# Antibody substitutions against a YtoQ family protein

The target is a YtoQ family protein from Oceanospirillaceae: MRYTVYLSGEIHTDWRDKIKKAINQNGLPIDVLTPNTDHDSSDGCATEILGPEEKNFWTDHKSAKMNTMRHMTAIKRADIVIVRFGDKYRQWNAAFDAGFAIANGKSLIVEHAPELTHPLKEIDACAHAVAENTEQVIETLKYLCLDY

The starting Fv, with heavy (HC) and light (LC) chains each numbered sequentially: VH: DVQLQESGPSLVKPSQTLSLTCSVTGDSIRRNSWSWIRKFPGNRLEYMGYVMLNGKVYYNPSLKSRISITRDTSKNQYYLDLNSVTTEDTATYYCANHDLEYWGQGTLVTVSA VL: DIVLTQSPATLSVTPGNSVSLSCRASQSINNDLHWYQQKSHESPRLLIKYAKTLMSGIPSRFSGSGSGTDFTLSINSVETEDFGMYFCQQDKTDIYTFGGGTKLEIK

Every structure and effect on binding here comes from computation rather than experiment.

## CDR-H1 and its neighbours

What does HC R31W/M52D do? HC Arg31 rests against target Tyr143 and Leu146, and HC Met52 against target Asn26. Computed binding goes down sharply, and the mutant cannot be placed reliably. A bulky ring or a new charge may disrupt the packing.

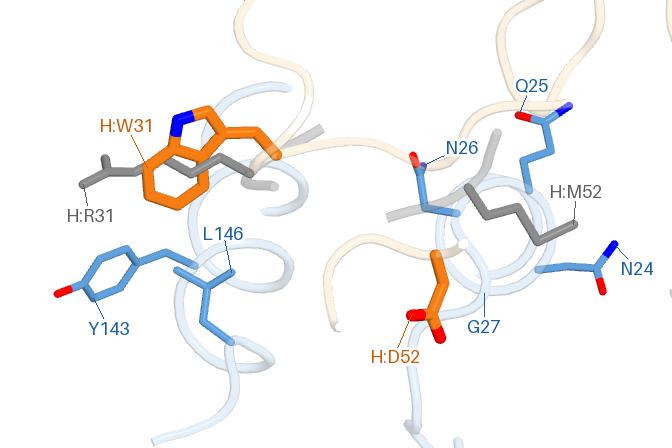
HC R31W/M52D near target Asn26, Tyr143 and Leu146, with old side chains gray, new ones orange and target residues blue. Only one of the repeated predictions is pictured each time, with dashes for its possible hydrogen bonds; a bond that most other predictions lack is treated as absent in the text.

How does HC N32F with LC D32E fare? HC Asn32 hydrogen-bonds to target Lys142, while LC Asp32 forms a salt bridge with target Lys21. The mutant is predicted to bind far worse, with no trustworthy pose. Phenylalanine cannot keep that hydrogen bond, and glutamate's extra length could misplace the charge.

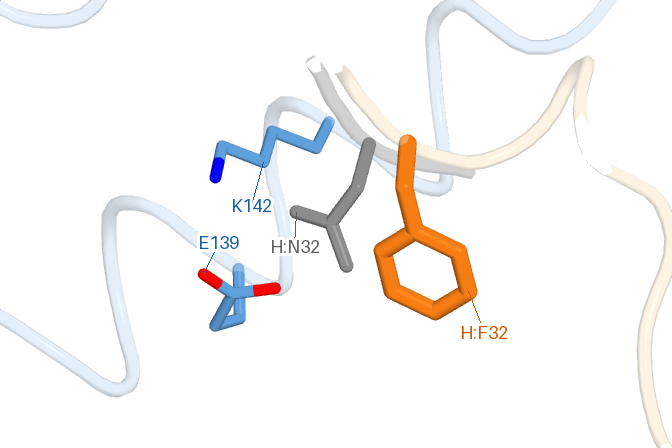
HC N32F beside target Glu139 and Lys142.

What follows from HC R31N with LC K49R? HC Arg31 lies on target Tyr143 and Leu146, and framework LC Lys49 pairs with target Glu135. This mutant is far inferior by the score, and its placement is uncertain. Asparagine may be too short to pack like arginine, although the LC change could also contribute.

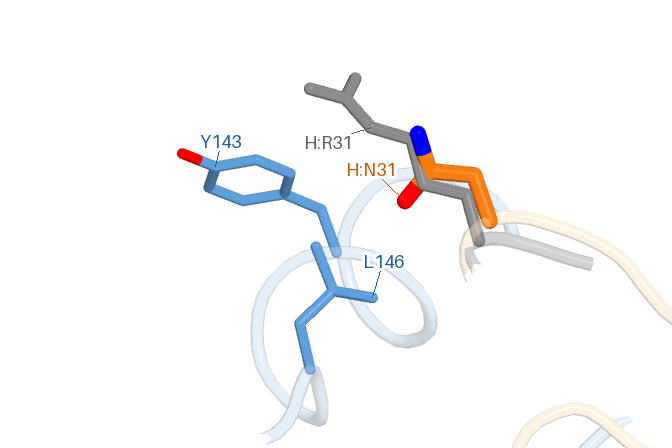
HC R31N, overlaid on the starting pose, with target Tyr143 and Leu146.

What about HC M52H with LC Y96T? HC Met52 leans on target Asn26, whereas LC Tyr96 only grazes target Gln25. The pair is expected to reduce affinity greatly, and no dependable pose emerges. Histidine may fit less readily than flexible methionine, or threonine may leave a gap.

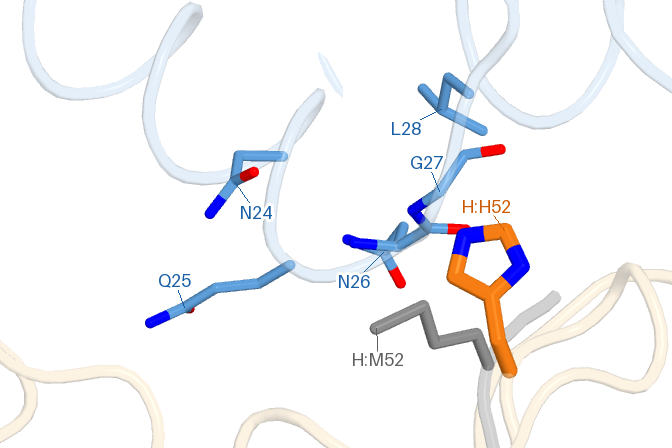
HC M52H, overlaid on the starting pose, with target residues Asn24 to Leu28.

What is the effect of HC S33A? HC Ser33 hydrogen-bonds to target Asn26. Computed binding goes down. Alanine hardly reaches that residue, and although LC Asp32 gains a salt bridge with target Lys18, the missing hydroxyl probably matters more.

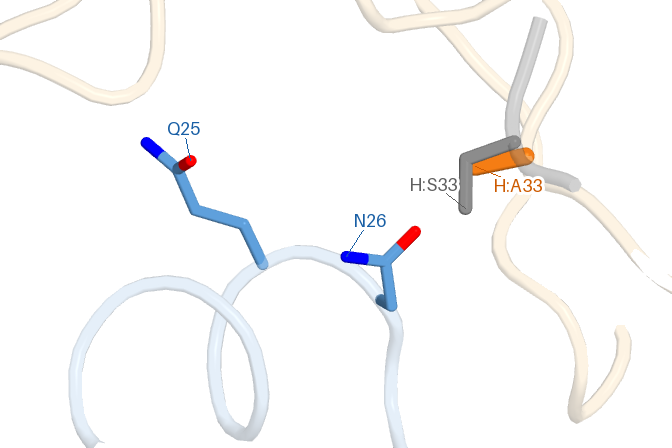
HC S33A beside target Gln25 and Asn26.

## The CDR3 loops and nearby positions

What happens with HC D99L and LC D94L? HC Asp99 sits near the like charges of target Glu135 and Glu139, and LC Asp94 brushes target Asn24 and Gln25. Predicted binding is about unchanged, so the starting design remains the running best. Neither leucine finds a steady contact. LC Tyr96 gains packing and a hydrogen bond with target Gln25, while HC Leu53 leaves target Leu28. Any relief from repulsion may be offset elsewhere.

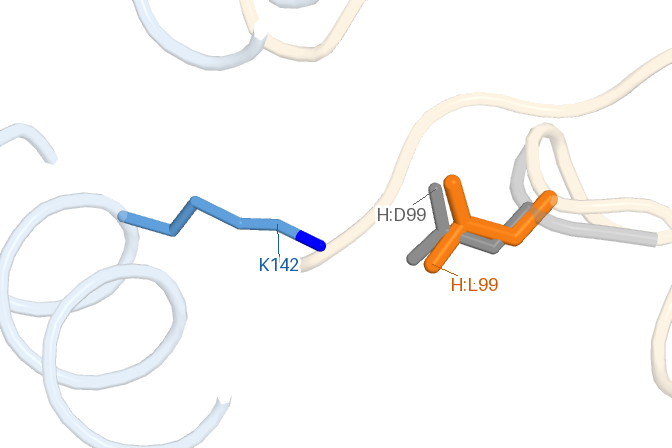
HC D99L near target Lys142.

How does HC H98L with LC D94N compare? HC His98 packs against target Gln25, which LC Asp94 lightly touches along with target Asn24. The mutant is predicted to bind better and becomes the running best. HC Leu98 keeps the packing, and LC Asn94 just reaches target Asn24. Leucine may fit more snugly, or a neutral amide may suit this uncharged patch, but the contacts do not settle it.

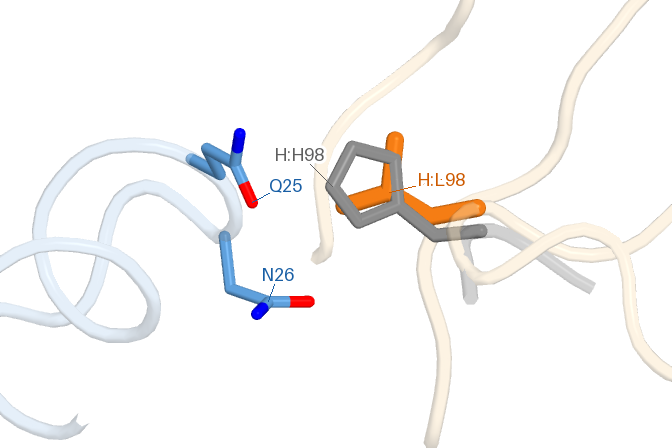
HC H98L beside target Gln25 and Asn26.

What does HC I29V change? HC Ile29 has no lasting contact with the target. The score is essentially level, and the substitution is not kept. Valine makes no steady contact either, so one carbon fewer seems unimportant here, though HC Asp99 no longer sits close to target Glu135.

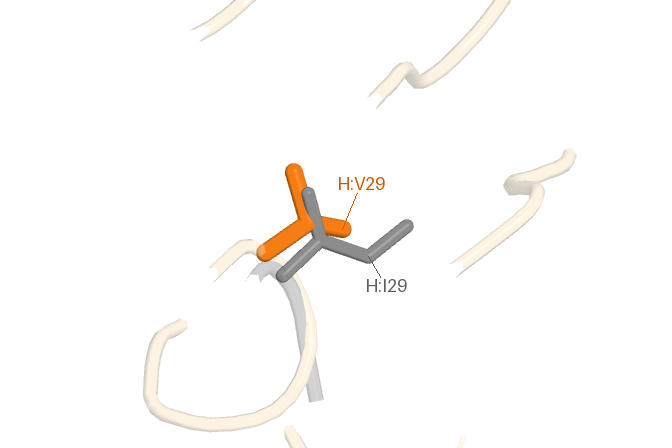
HC I29V, with no target residue near enough to draw.

What comes of HC D99E with LC K92R? HC Asp99 lies near acidic target residues, and LC Lys92 has no steady partner. Computed binding goes up, and both substitutions join the running best. LC Arg92 forms a salt bridge with target Asp17, while HC Glu99 grazes target Asn26 and Lys142. Arginine's longer reach plausibly helps, even with LC Asp32 now near the like charge of target Asp17, but neither substitution is tested alone.

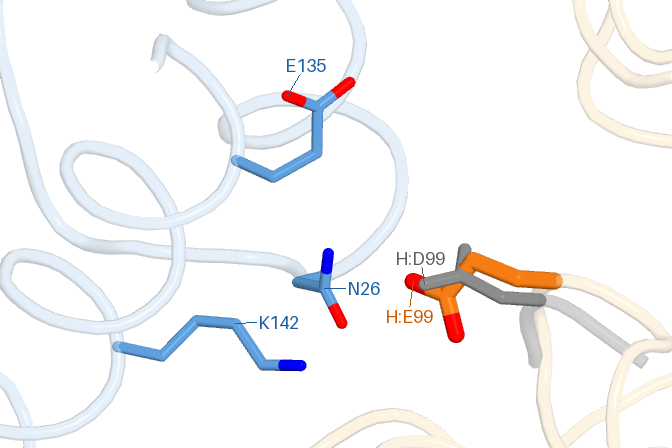
HC D99E with target Asn26, Glu135 and Lys142.

## CDR-L1 and CDR-H2

How does LC N31Y fare? In the running best, LC Asn31 hydrogen-bonds to target Asp14 and Lys18. The substitution is expected to reduce affinity. Tyrosine only skims target Asp14, and LC Asp32 loses a salt bridge with target Lys18. A compact amide, able to both donate and accept hydrogen bonds, probably suits these opposite charges better than a large ring.

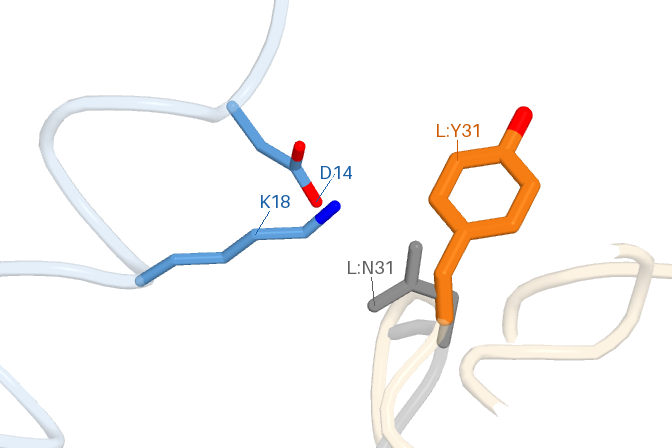
LC N31Y beside target Asp14 and Lys18.

What does HC Y58R do? HC Tyr58 makes no consistent target contact. The mutant is superior by the score and takes over as the running best. Arginine hydrogen-bonds to both the backbone and side chain of target Asn24. Its long, flexible chain and multiple donors likely outweigh two losses: LC Asp32's salt bridge with target Lys18 and LC Tyr96's hydrogen bond to target Gln25.

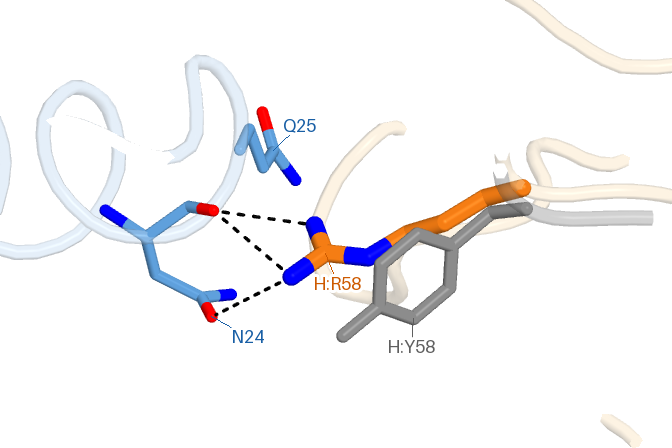
HC Y58R beside target Asn24 and Gln25.

What is the result of HC L53E? HC Leu53 nestles against target Asn26 and Lys142. This mutant is predicted to bind worse. Glutamate packs against target Lys142 but not Asn26, and HC Glu99 gains a salt bridge with that lysine. However, HC Arg58 loses its bond to the target Asn24 side chain, and LC Thr93 its backbone bond to target Gln25. Nonpolar packing seems more valuable here than added charge.

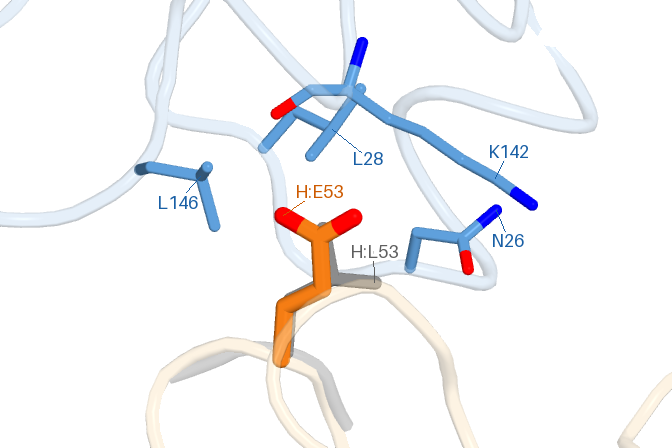
HC L53E among target Asn26, Leu28, Lys142 and Leu146.

## Around target Asn24 to Gly27

What about HC S33D with LC N94L? HC Ser33 hydrogen-bonds to target Asn26, and LC Asn94 by now does the same with target Asn24. Computed binding goes down. Both bonds give way to packing, HC Asp33 against target Asn26 and LC Leu94 against target Gln25. LC Tyr96 gains a hydrogen bond and packing with that glutamine, but LC Thr93 loses its backbone bond to it. The lost hydrogen bonds probably explain the decline, and the HC S33A result makes serine's a likely contributor.

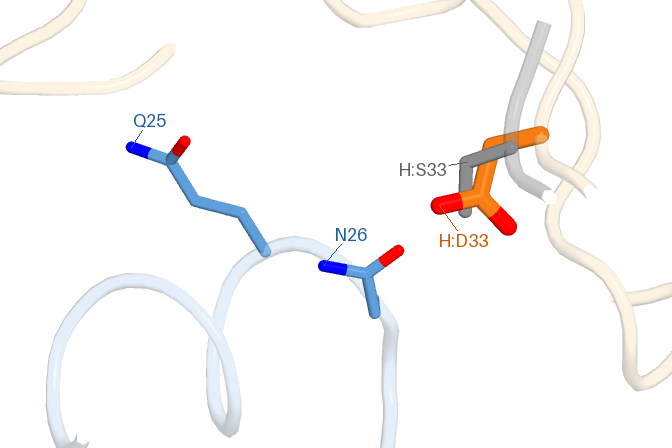
HC S33D beside target Gln25 and Asn26.

How does LC Y96H compare? LC Tyr96 makes only glancing contact with target Gln25. Predicted affinity holds about steady, and tyrosine stays. Histidine touches just as lightly, suggesting that either ring serves, although HC Arg58 loses its bond to the target Asn24 side chain.

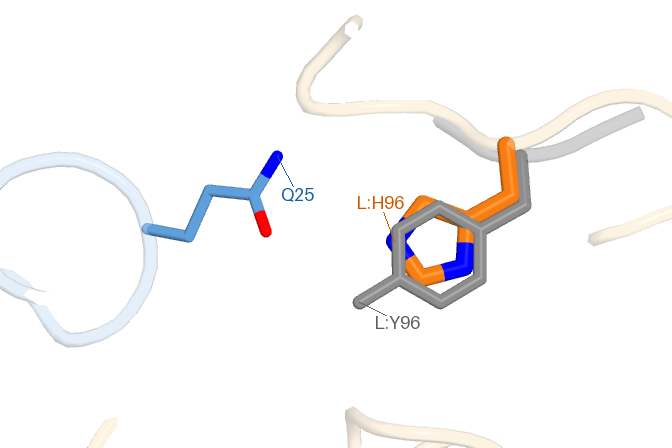
LC Y96H near target Gln25.

What follows from HC M52N with LC N94K? HC Met52 packs against target Asn26, and LC Asn94 hydrogen-bonds to target Asn24. The mutant is far inferior by the score. HC Asn52 bonds to the target Asn26 backbone, while LC Lys94 merely rests on target Asn24. Neighbouring contacts shift: HC Leu53 reaches target Leu28 and Leu146, and HC Asn54 trades the target Gly27 backbone for that of Cys145. HC Tyr50 stops packing against target Gln25, and HC Arg58 releases the target Asn24 backbone. Methionine may help hold CDR-H2 in position, though it is never replaced alone.

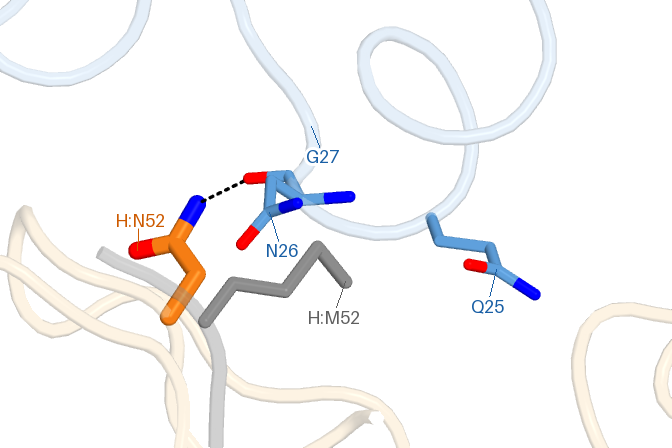
HC M52N beside target Gln25, Asn26 and Gly27.

What happens with HC N54R and LC Y96F? HC Asn54 hydrogen-bonds to the target Gly27 backbone, and LC Tyr96 brushes target Gln25. Computed binding is much the same, so neither substitution is retained. HC Arg54 exchanges the old bond for packing on target Pro29, a bond to the Cys145 backbone and a salt bridge with Asp147. LC Phe96 packs against target Gln25 and HC Leu53 against target Leu28 and Leu146, while LC Thr93 loses its bond to target Gln25. More contacts need not raise predicted affinity, perhaps because exposed ones must compete with water.

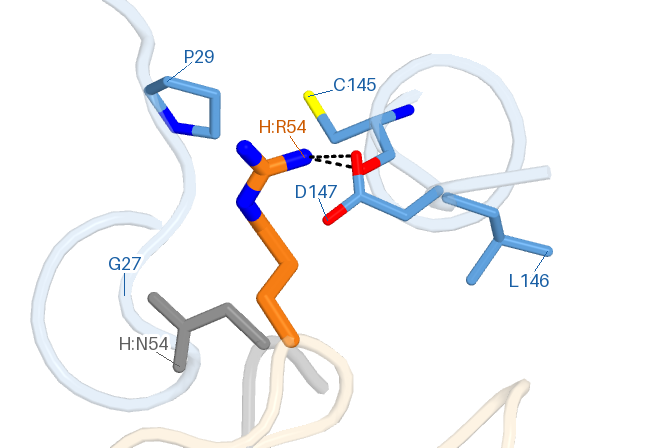
HC N54R with target Gly27, Pro29, Cys145, Leu146 and Asp147.

## The whole interface

The best design overall carries HC Y58R/H98L/D99E and LC K92R/D94N. Its modelled pose is confident, and it is predicted to bind far better than the start.

Its sequence is: VH: DVQLQESGPSLVKPSQTLSLTCSVTGDSIRRNSWSWIRKFPGNRLEYMGYVMLNGKVRYNPSLKSRISITRDTSKNQYYLDLNSVTTEDTATYYCANLELEYWGQGTLVTVSA VL: DIVLTQSPATLSVTPGNSVSLSCRASQSINNDLHWYQQKSHESPRLLIKYAKTLMSGIPSRFSGSGSGTDFTLSINSVETEDFGMYFCQQDRTNIYTFGGGTKLEIK

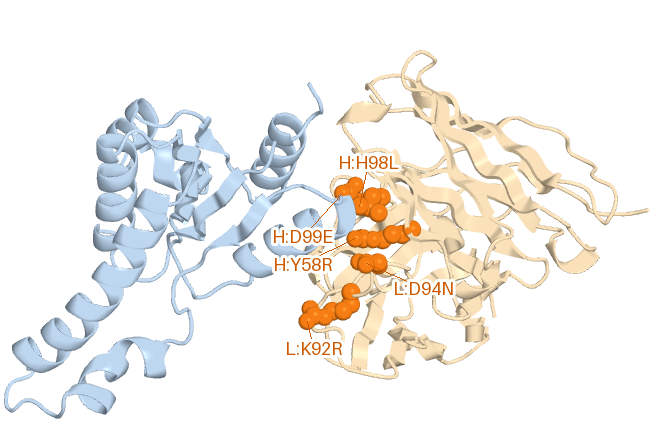
The final complex, with the target pale blue, the binder pale orange and side chains that differ from the start as orange spheres.

The predictions favor hydrogen bonds surrounded by packing along target Asn24 to Gly27. HC Ser33 offers a small hydroxyl to target Asn26, while HC Arg58 and LC Asn94 bond to target Asn24. HC Tyr50, LC Asp91 and LC Thr93 bond to target Gln25. Nonpolar HC Met52, Leu53 and Leu98 supply packing. HC Asn54 bonds to the target Gly27 backbone, though this position and LC 96 appear to tolerate some variation.

On one flank, the models favor complementary partners for the target's charges: LC Asp32 and Asp91 for Lys21, LC Arg92 for Asp17, and the amide of LC Asn31 for Asp14. On the other, they keep HC Asn32 bonded to target Lys142 and the long HC Arg31 against target Leu146.

The clearest changes to avoid, by these predictions, are removing the HC Ser33 hydroxyl, putting an acid at HC 53 and placing a bulky ring at LC 31. Replacing HC Arg31, Asn32 or Met52 also looks risky, although that evidence comes only from double mutants.